The surface of the bacterial nitroreductase family deazaflavin-dependent oxidoreductase poses a mixed chemical problem: a hydrophobic patch, suited to nonpolar side chains, lies beside arginine-rich loops whose charges need water or a polar partner. A 70-residue minibinder must accommodate both. All structures and binding effects described here are computed, not measured.

Target sequence: MPARISTPNLEVEFFRMLNRVVEPMVRVGVGSPRIVPTGFVVVETVGRKSGTPRRSPLAATRIGEHVIVATFRGNRSQWVRNLAARPRTRYWIRGRVREARAFVMFEGKRFRVPKSLPPSMQRVVRLLAPYTRAGWAFAVLSPPRSAGRS

Starting binder sequence: PELLKRMMKEFMKFAKEYRDRMEEFASRFFEPDDDDDDDDPPELGDEPFDVVDMIFGFMFFFLIYLLAAQ

This is the structural model for those sequences.
Amino acid sequence: MPARISTPNLEVEFFRMLNRVVEPMVRVGVGSPRIVPTGFVVVETVGRKSGTPRRSPLAATRIGEHVIVATFRGNRSQWVRNLAARPRTRYWIRGRVREARAFVMFEGKRFRVPKSLPPSMQRVVRLLAPYTRAGWAFAVLSPPRSAGRS
Amino acid sequence: PELLKRMMKEFMKFAKEYRDRMEEFASRFFEPDDDDDDDDPPELGDEPFDVVDMIFGFMFFFLIYLLAAQ
Repeated sequence: MPARISTPNLEVEFFRMLNRVVEPMVRVGVGSPRIVPTGFVVVETVGRKSGTPRRSPLAATRIGEHVIVATFRGNRSQWVRNLAARPRTRYWIRGRVREARAFVMFEGKRFRVPKSLPPSMQRVVRLLAPYTRAGWAFAVLSPPRSAGRS
Repeated sequence: PELLKRMMKEFMKFAKEYRDRMEEFASRFFEPDDDDDDDDPPELGDEPFDVVDMIFGFMFFFLIYLLAAQ
């Protein structure tokens, strides 16, 4: 019997437990972008202090070889901070792992639209940039070879 | 004529309010994530927010695509 419980405590704990199920399911491909370009992926980041890999199930949209993820938590999110510090990572989409280099956008970090991205992706970055002032964060996950050439 | 833009504006406002309330509530009833598990600031980890974050993120992209299609 819990010594102290309130409805909000149960909500947060329920969502934490739900994440323990949802993340592996998304990682094997459930809910990934397929017929429509929007869905869910899992992104791995490495903790800045711990060095321990962490996996985050995220909403994503696919544009060509690029994947964009978003979080309404913005710079309060651990994966955002970890990915900004160490932008080479991997993610799971449709049950397959991909290597990526991330371009991360969040409030409080000045950034320029990467010229290495295709013009269509540059337009997407410019479209998303104002939403960082509303507290959102985004990452554009690109193949490392394409990002490395520029 | 700008119904979708207004919907997007209200969605962004609701998301901000919900995020702020949920994070404030969680910080009152759970210890901050202050172990050495990869974070610099004394903030909660991502796990209690991940599913809610997925829902808001999906709705954001959905509305963005609707705006682009008009």

The binder has two helices joined by an acidic loop. Helix 2 lays M54, F58, F60 and F61 against the target's hydrophobic patch, helix 1 reaches target F72, R73, R76, Y131 and W136, and the loop approaches target K49 and R54. Each mutant carries one replacement in the binder and is compared with the baseline, the best design so far.

The F29→Y mutant shows essentially unchanged predicted binding. In helix 1, the phenylalanine only grazes target R4 and N9, and the tyrosine only grazes N9, so the added hydroxyl seems to have little to act on.

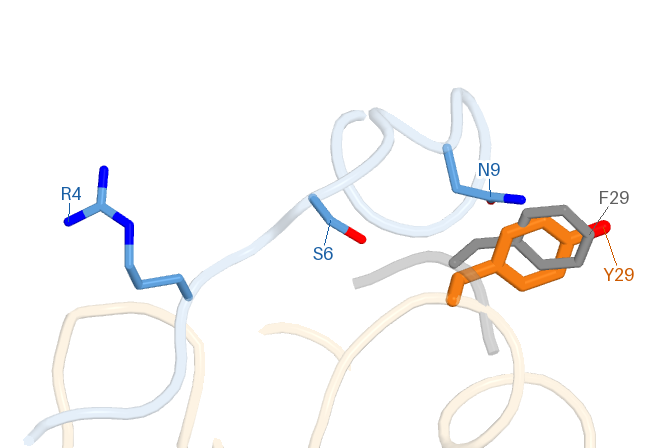
F29→Y near target R4, S6 and N9, with the old side chain in gray, the new one in orange and target residues in blue. The close-ups each come from a single predicted structure, whose polar contacts are dashed; the text counts only contacts that most of the models share.

According to the prediction, the D39→E mutant binds about as well as the baseline. This loop aspartate lies at the fringe of target R48, K49 and Q78. Glutamate keeps the charge and adds reach, but merely brushes K49.

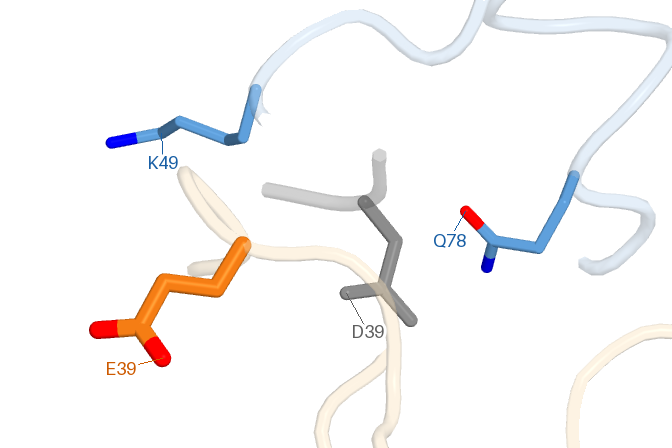
D39→E with target K49 and Q78.

Replacing F25 in helix 1 (F25→Y) leaves the modelled complex about as stable as before. Phenylalanine rests against target P8, N9 and V12, whereas tyrosine retains only P8, which suggests that the lost contacts contribute little.

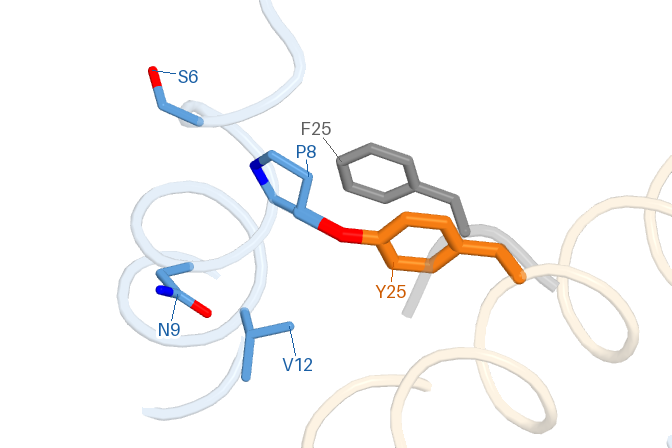
F25→Y with target S6, P8, N9 and V12.

When D38→R is introduced, predicted binding is essentially unchanged. The loop aspartate forms a salt bridge with target R54, hydrogen-bonds to N82 and touches G47, while arginine finds no lasting partner. Tolerance of a charge reversal suggests that these contacts are dispensable, perhaps because the loop is flexible and has other acids nearby.

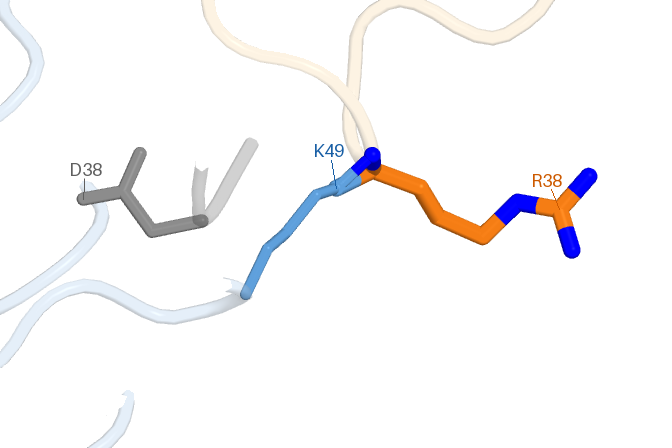
D38→R near target K49, with the old binder superposed on the new pose.

The R19→D mutant shows reduced predicted binding. From helix 1, arginine lies against target F72 and R73 and hydrogen-bonds to the backbone of F72 and G135, despite the like charge of nearby R76. Aspartate forms salt bridges with R73 and R76 but gives up those backbone bonds, and binder E23 loses its bridge to R76. The original bonds apparently outweigh the better charge match.

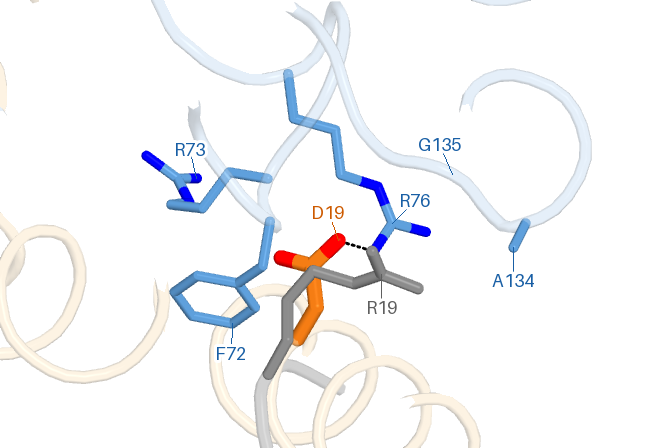
R19→D with target F72, R73, R76, A134 and G135.

The D50→Q mutant is predicted to bind better than the baseline. Both side chains sit in helix 2 against target N19 and P57, and only aspartate hydrogen-bonds to N19 in this comparison, so local contacts do not explain the gain. A neutral amide may cost less to bury than a carboxylate. Elsewhere, binder D36 gains a salt bridge with target R48, and binder F30 meets target F15. This mutant becomes the baseline.

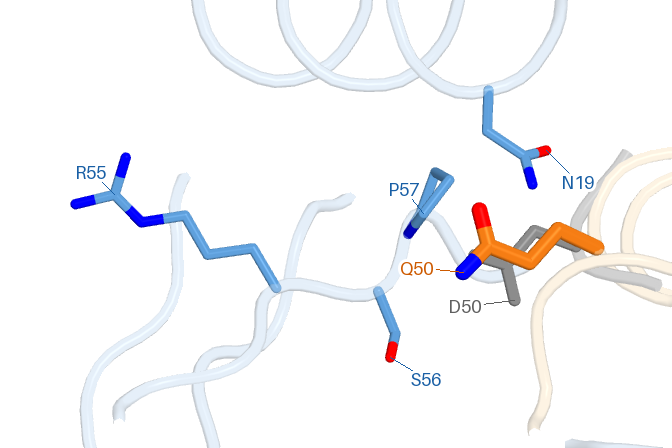
D50→Q with target N19, R55, S56 and P57.

F61→Q destabilizes the modelled complex. The helix 2 phenylalanine fills a pocket lined by target T38, A59, A60, T61, I68, V69 and A70. Glutamine hydrogen-bonds to T61 and the backbone of A59 and I68, but packs less extensively, and the binder shifts position. Polar bonds seem a poor substitute for an aromatic ring here.

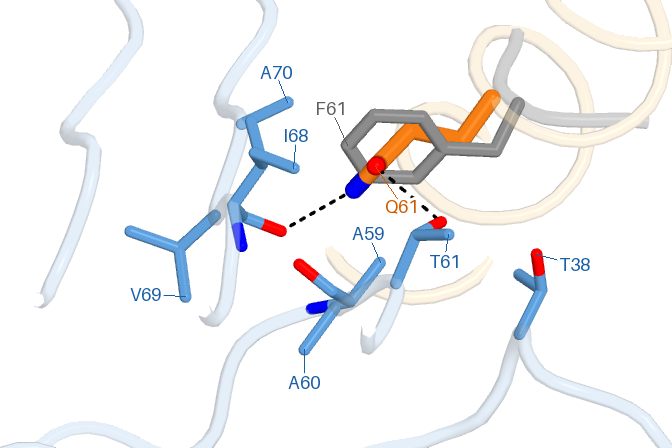
F61→Q with target T38, A59, A60, T61, I68, V69 and A70.

When F29→Y is introduced into the baseline carrying Q50, predicted binding stays about the same. Phenylalanine now contacts target P8 and E11, and tyrosine contacts P8 and V12, apparently an even exchange.

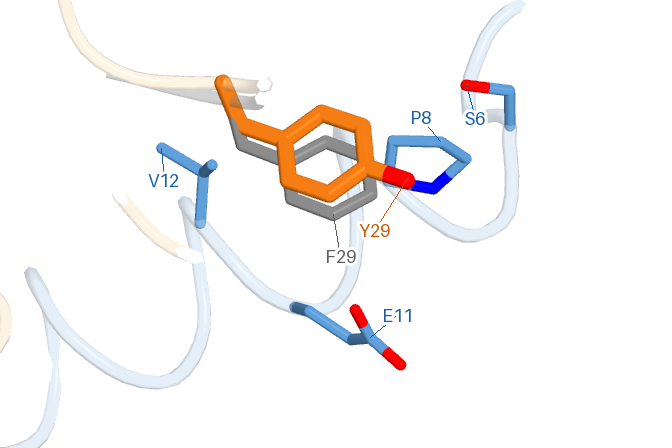
F29→Y with target S6, P8, E11 and V12.

The R19→L mutant shows weaker predicted binding. Leucine lies against target F72, R73 and R76, but its side chain cannot hydrogen-bond to the backbone of F72 and G135. Aspartate forfeits the same bonds, so the position probably needs arginine's long reach and hydrogen-bond donors.

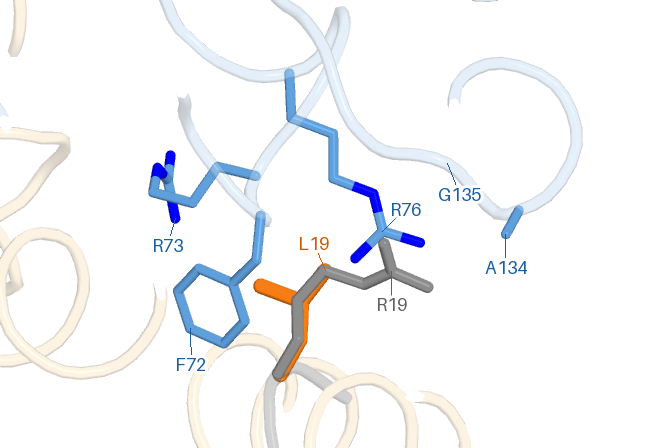
R19→L with target F72, R73, R76, A134 and G135.

According to the prediction, the F61→W mutant binds much as the baseline does. Tryptophan keeps most of the pocket contacts, extends to target L128 and F138, and hydrogen-bonds to the backbone of A59. Binder F58, however, loses contact with target T38 and G39. The pocket appears to accept a larger aromatic ring without net benefit, and F61 is retained.

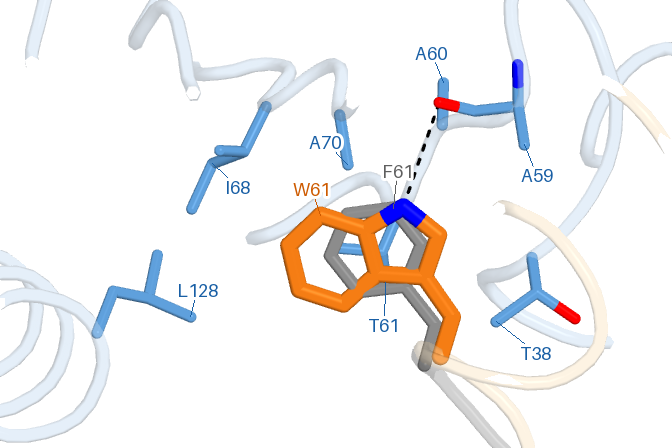
F61→W with target T38, A59, A60, T61, I68, A70 and L128.

D40→E stabilizes the modelled complex. The loop aspartate only skims target R81, whereas glutamate lies against R48 and forms salt bridges with both R48 and R81. One extra methylene plausibly brings the charge within reach of these arginines. Binder P41 and E43 also gain contacts with R81. E40 joins Q50 in the baseline.

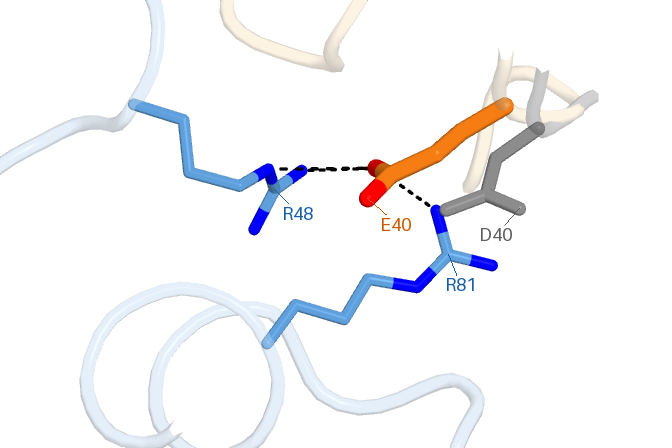
D40→E with target R48 and R81.

When P48→A is introduced, predicted binding is greatly weakened. Either residue makes only marginal contact with target F15, so direct contacts do not account for the loss. Proline at the start of helix 2 may fix the backbone where it leaves the loop. Consistent with a wider disturbance, binder D33 and D35 lose contacts with target Q78 and G47, and binder R19 loses its bond to target G135.

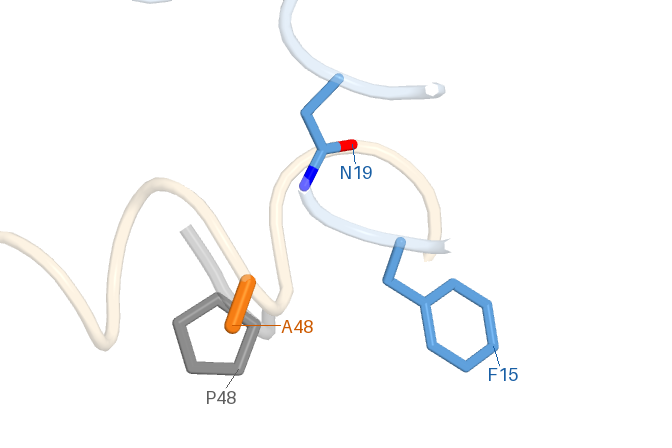
P48→A with target F15 and N19.

The M22→Q mutant shows reduced predicted binding. This helix 1 methionine has no persistent target contact, and glutamine adds a hydrogen bond to target R73. However, binder R19 switches its bond from the backbone of target G135 to A134, and binder D33 loses its salt bridge with target R54. The new bond may come at the price of displacing others.

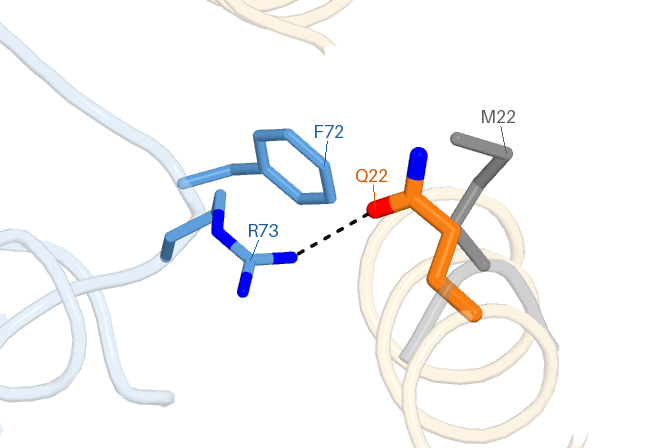
M22→Q with target F72 and R73.

The F56→Y mutant is predicted to bind less well than the baseline. Both rings lie against target F72 from helix 2, leaving the cause unclear. A hydroxyl may be poorly accommodated in these nonpolar surroundings, and in the loop, binder E40, P41 and E43 lose contacts with target R48, R81 and Q78, respectively.

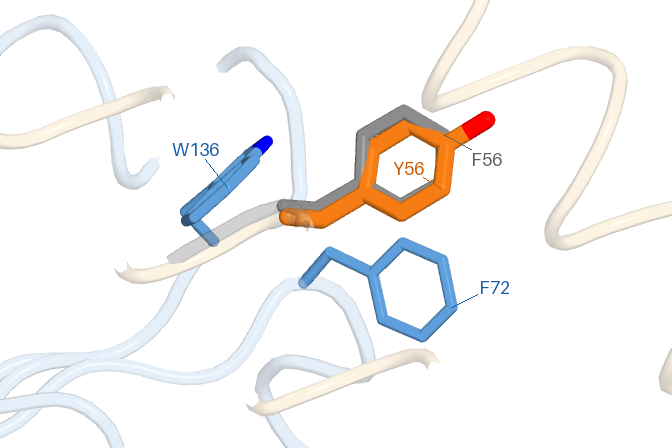
F56→Y with target F72 and W136.

I64→L leaves the stability of the modelled complex essentially unchanged. Isoleucine, late in helix 2, touches target Y131, and leucine touches both Y131 and L127. These similarly sized aliphatic side chains appear interchangeable here.

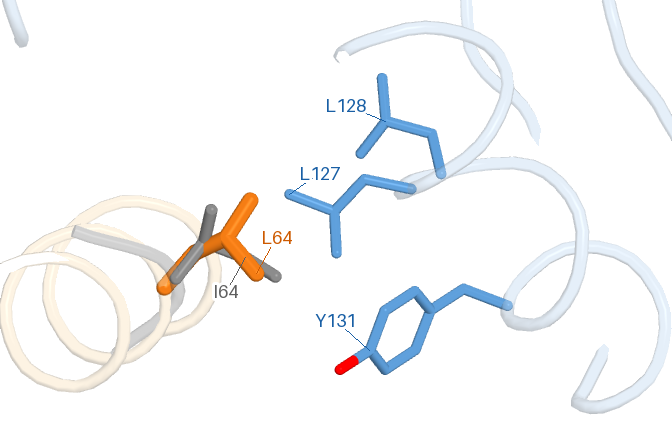
I64→L with target L127, L128 and Y131.

When F29→Y is introduced into the baseline carrying E40 and Q50, predicted binding again changes little. Tyrosine settles against target P8 and V12, where phenylalanine only brushes V12, but this peripheral packing seems to add little. F29 is retained.

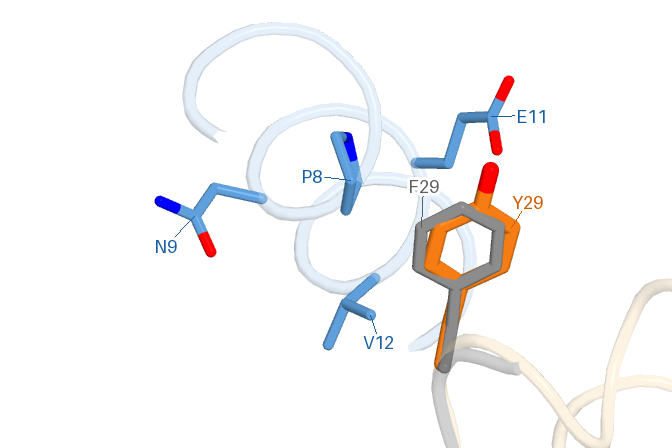
F29→Y with target P8, N9, E11 and V12.

The L44→E mutant shows diminished predicted binding. The backbone of this loop leucine hydrogen-bonds to target R73, while glutamate holds no stable contact. Salt bridges from binder E23 to target R76 and binder D33 to target R54 also disappear. Another charge in an already acidic loop may alter its conformation.

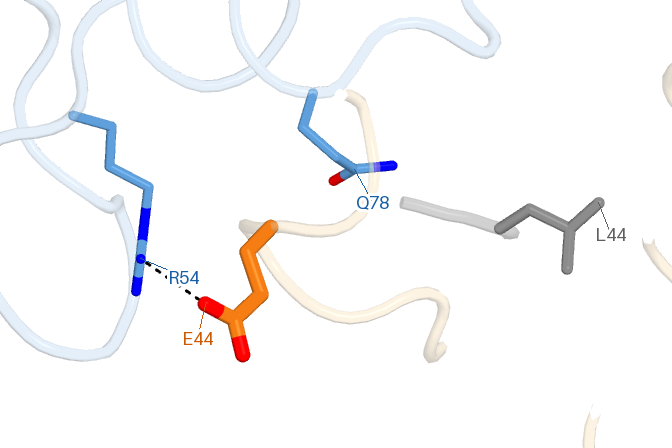
L44→E near target R54 and Q78, with the old binder superposed on the new pose.

According to the prediction, the E23→D mutant binds worse than the baseline. Glutamate in helix 1 forms salt bridges with target R73 and R76, but aspartate keeps only R76, probably because it is too short to span both. Binder R19 also loses its bond to target G135.

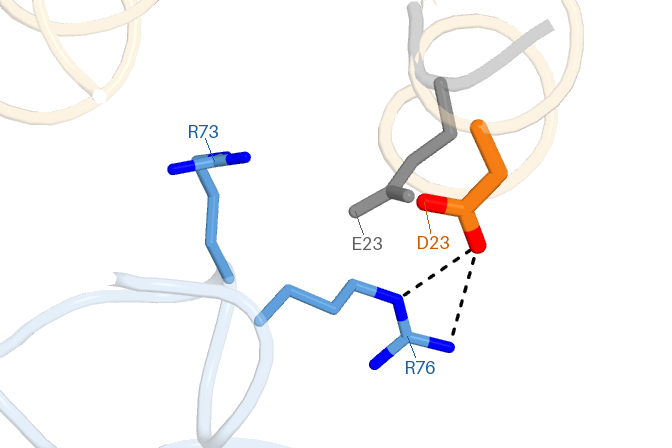
E23→D with target R73 and R76.

The best design overall carries D40→E and D50→Q. It is predicted to bind better than the starting design, with a confidently modelled interface.

Final binder sequence: PELLKRMMKEFMKFAKEYRDRMEEFASRFFEPDDDDDDDEPPELGDEPFQVVDMIFGFMFFFLIYLLAAQ

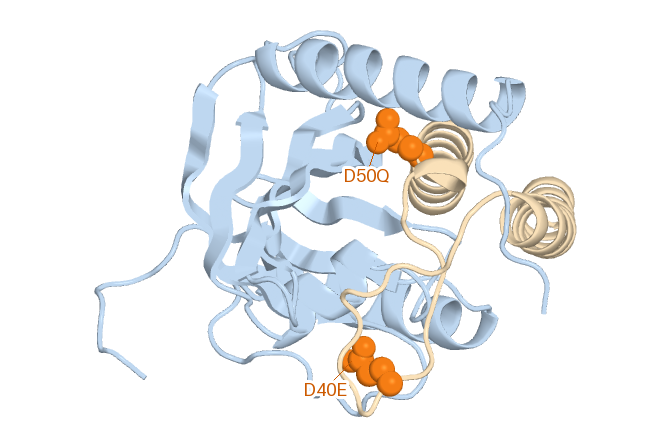
The final complex, with the target in pale blue, the binder in pale orange and side chains that differ from the start as orange spheres.

On the hydrophobic patch, the predictions favor an aromatic residue at binder position 61, either phenylalanine or tryptophan, and phenylalanine over tyrosine at 56, against target F72. Binder M54, F58 and F60 supply further nonpolar packing, although they are not varied here. Beside target N19 and P57, neutral glutamine is preferred to aspartate at binder position 50, and it hydrogen-bonds to N19 in the final model.

Around the basic loops, the predictions favor side chains with sufficient reach: arginine at binder position 19 for the backbone of target F72 and G135, glutamate at 23 for target R73 and R76, and glutamate at 40 for target R48 and R81. Binder P48 above all, along with M22 and L44, is best preserved despite little side-chain contact with the target, whereas positions 25, 29, 38, 39 and 64 tolerate the replacements tried. The predictions disfavor trading the aromatic ring in the pocket for a polar amide, removing the proline, and adding negative charge at binder positions 19 or 44 simply because the target is basic nearby.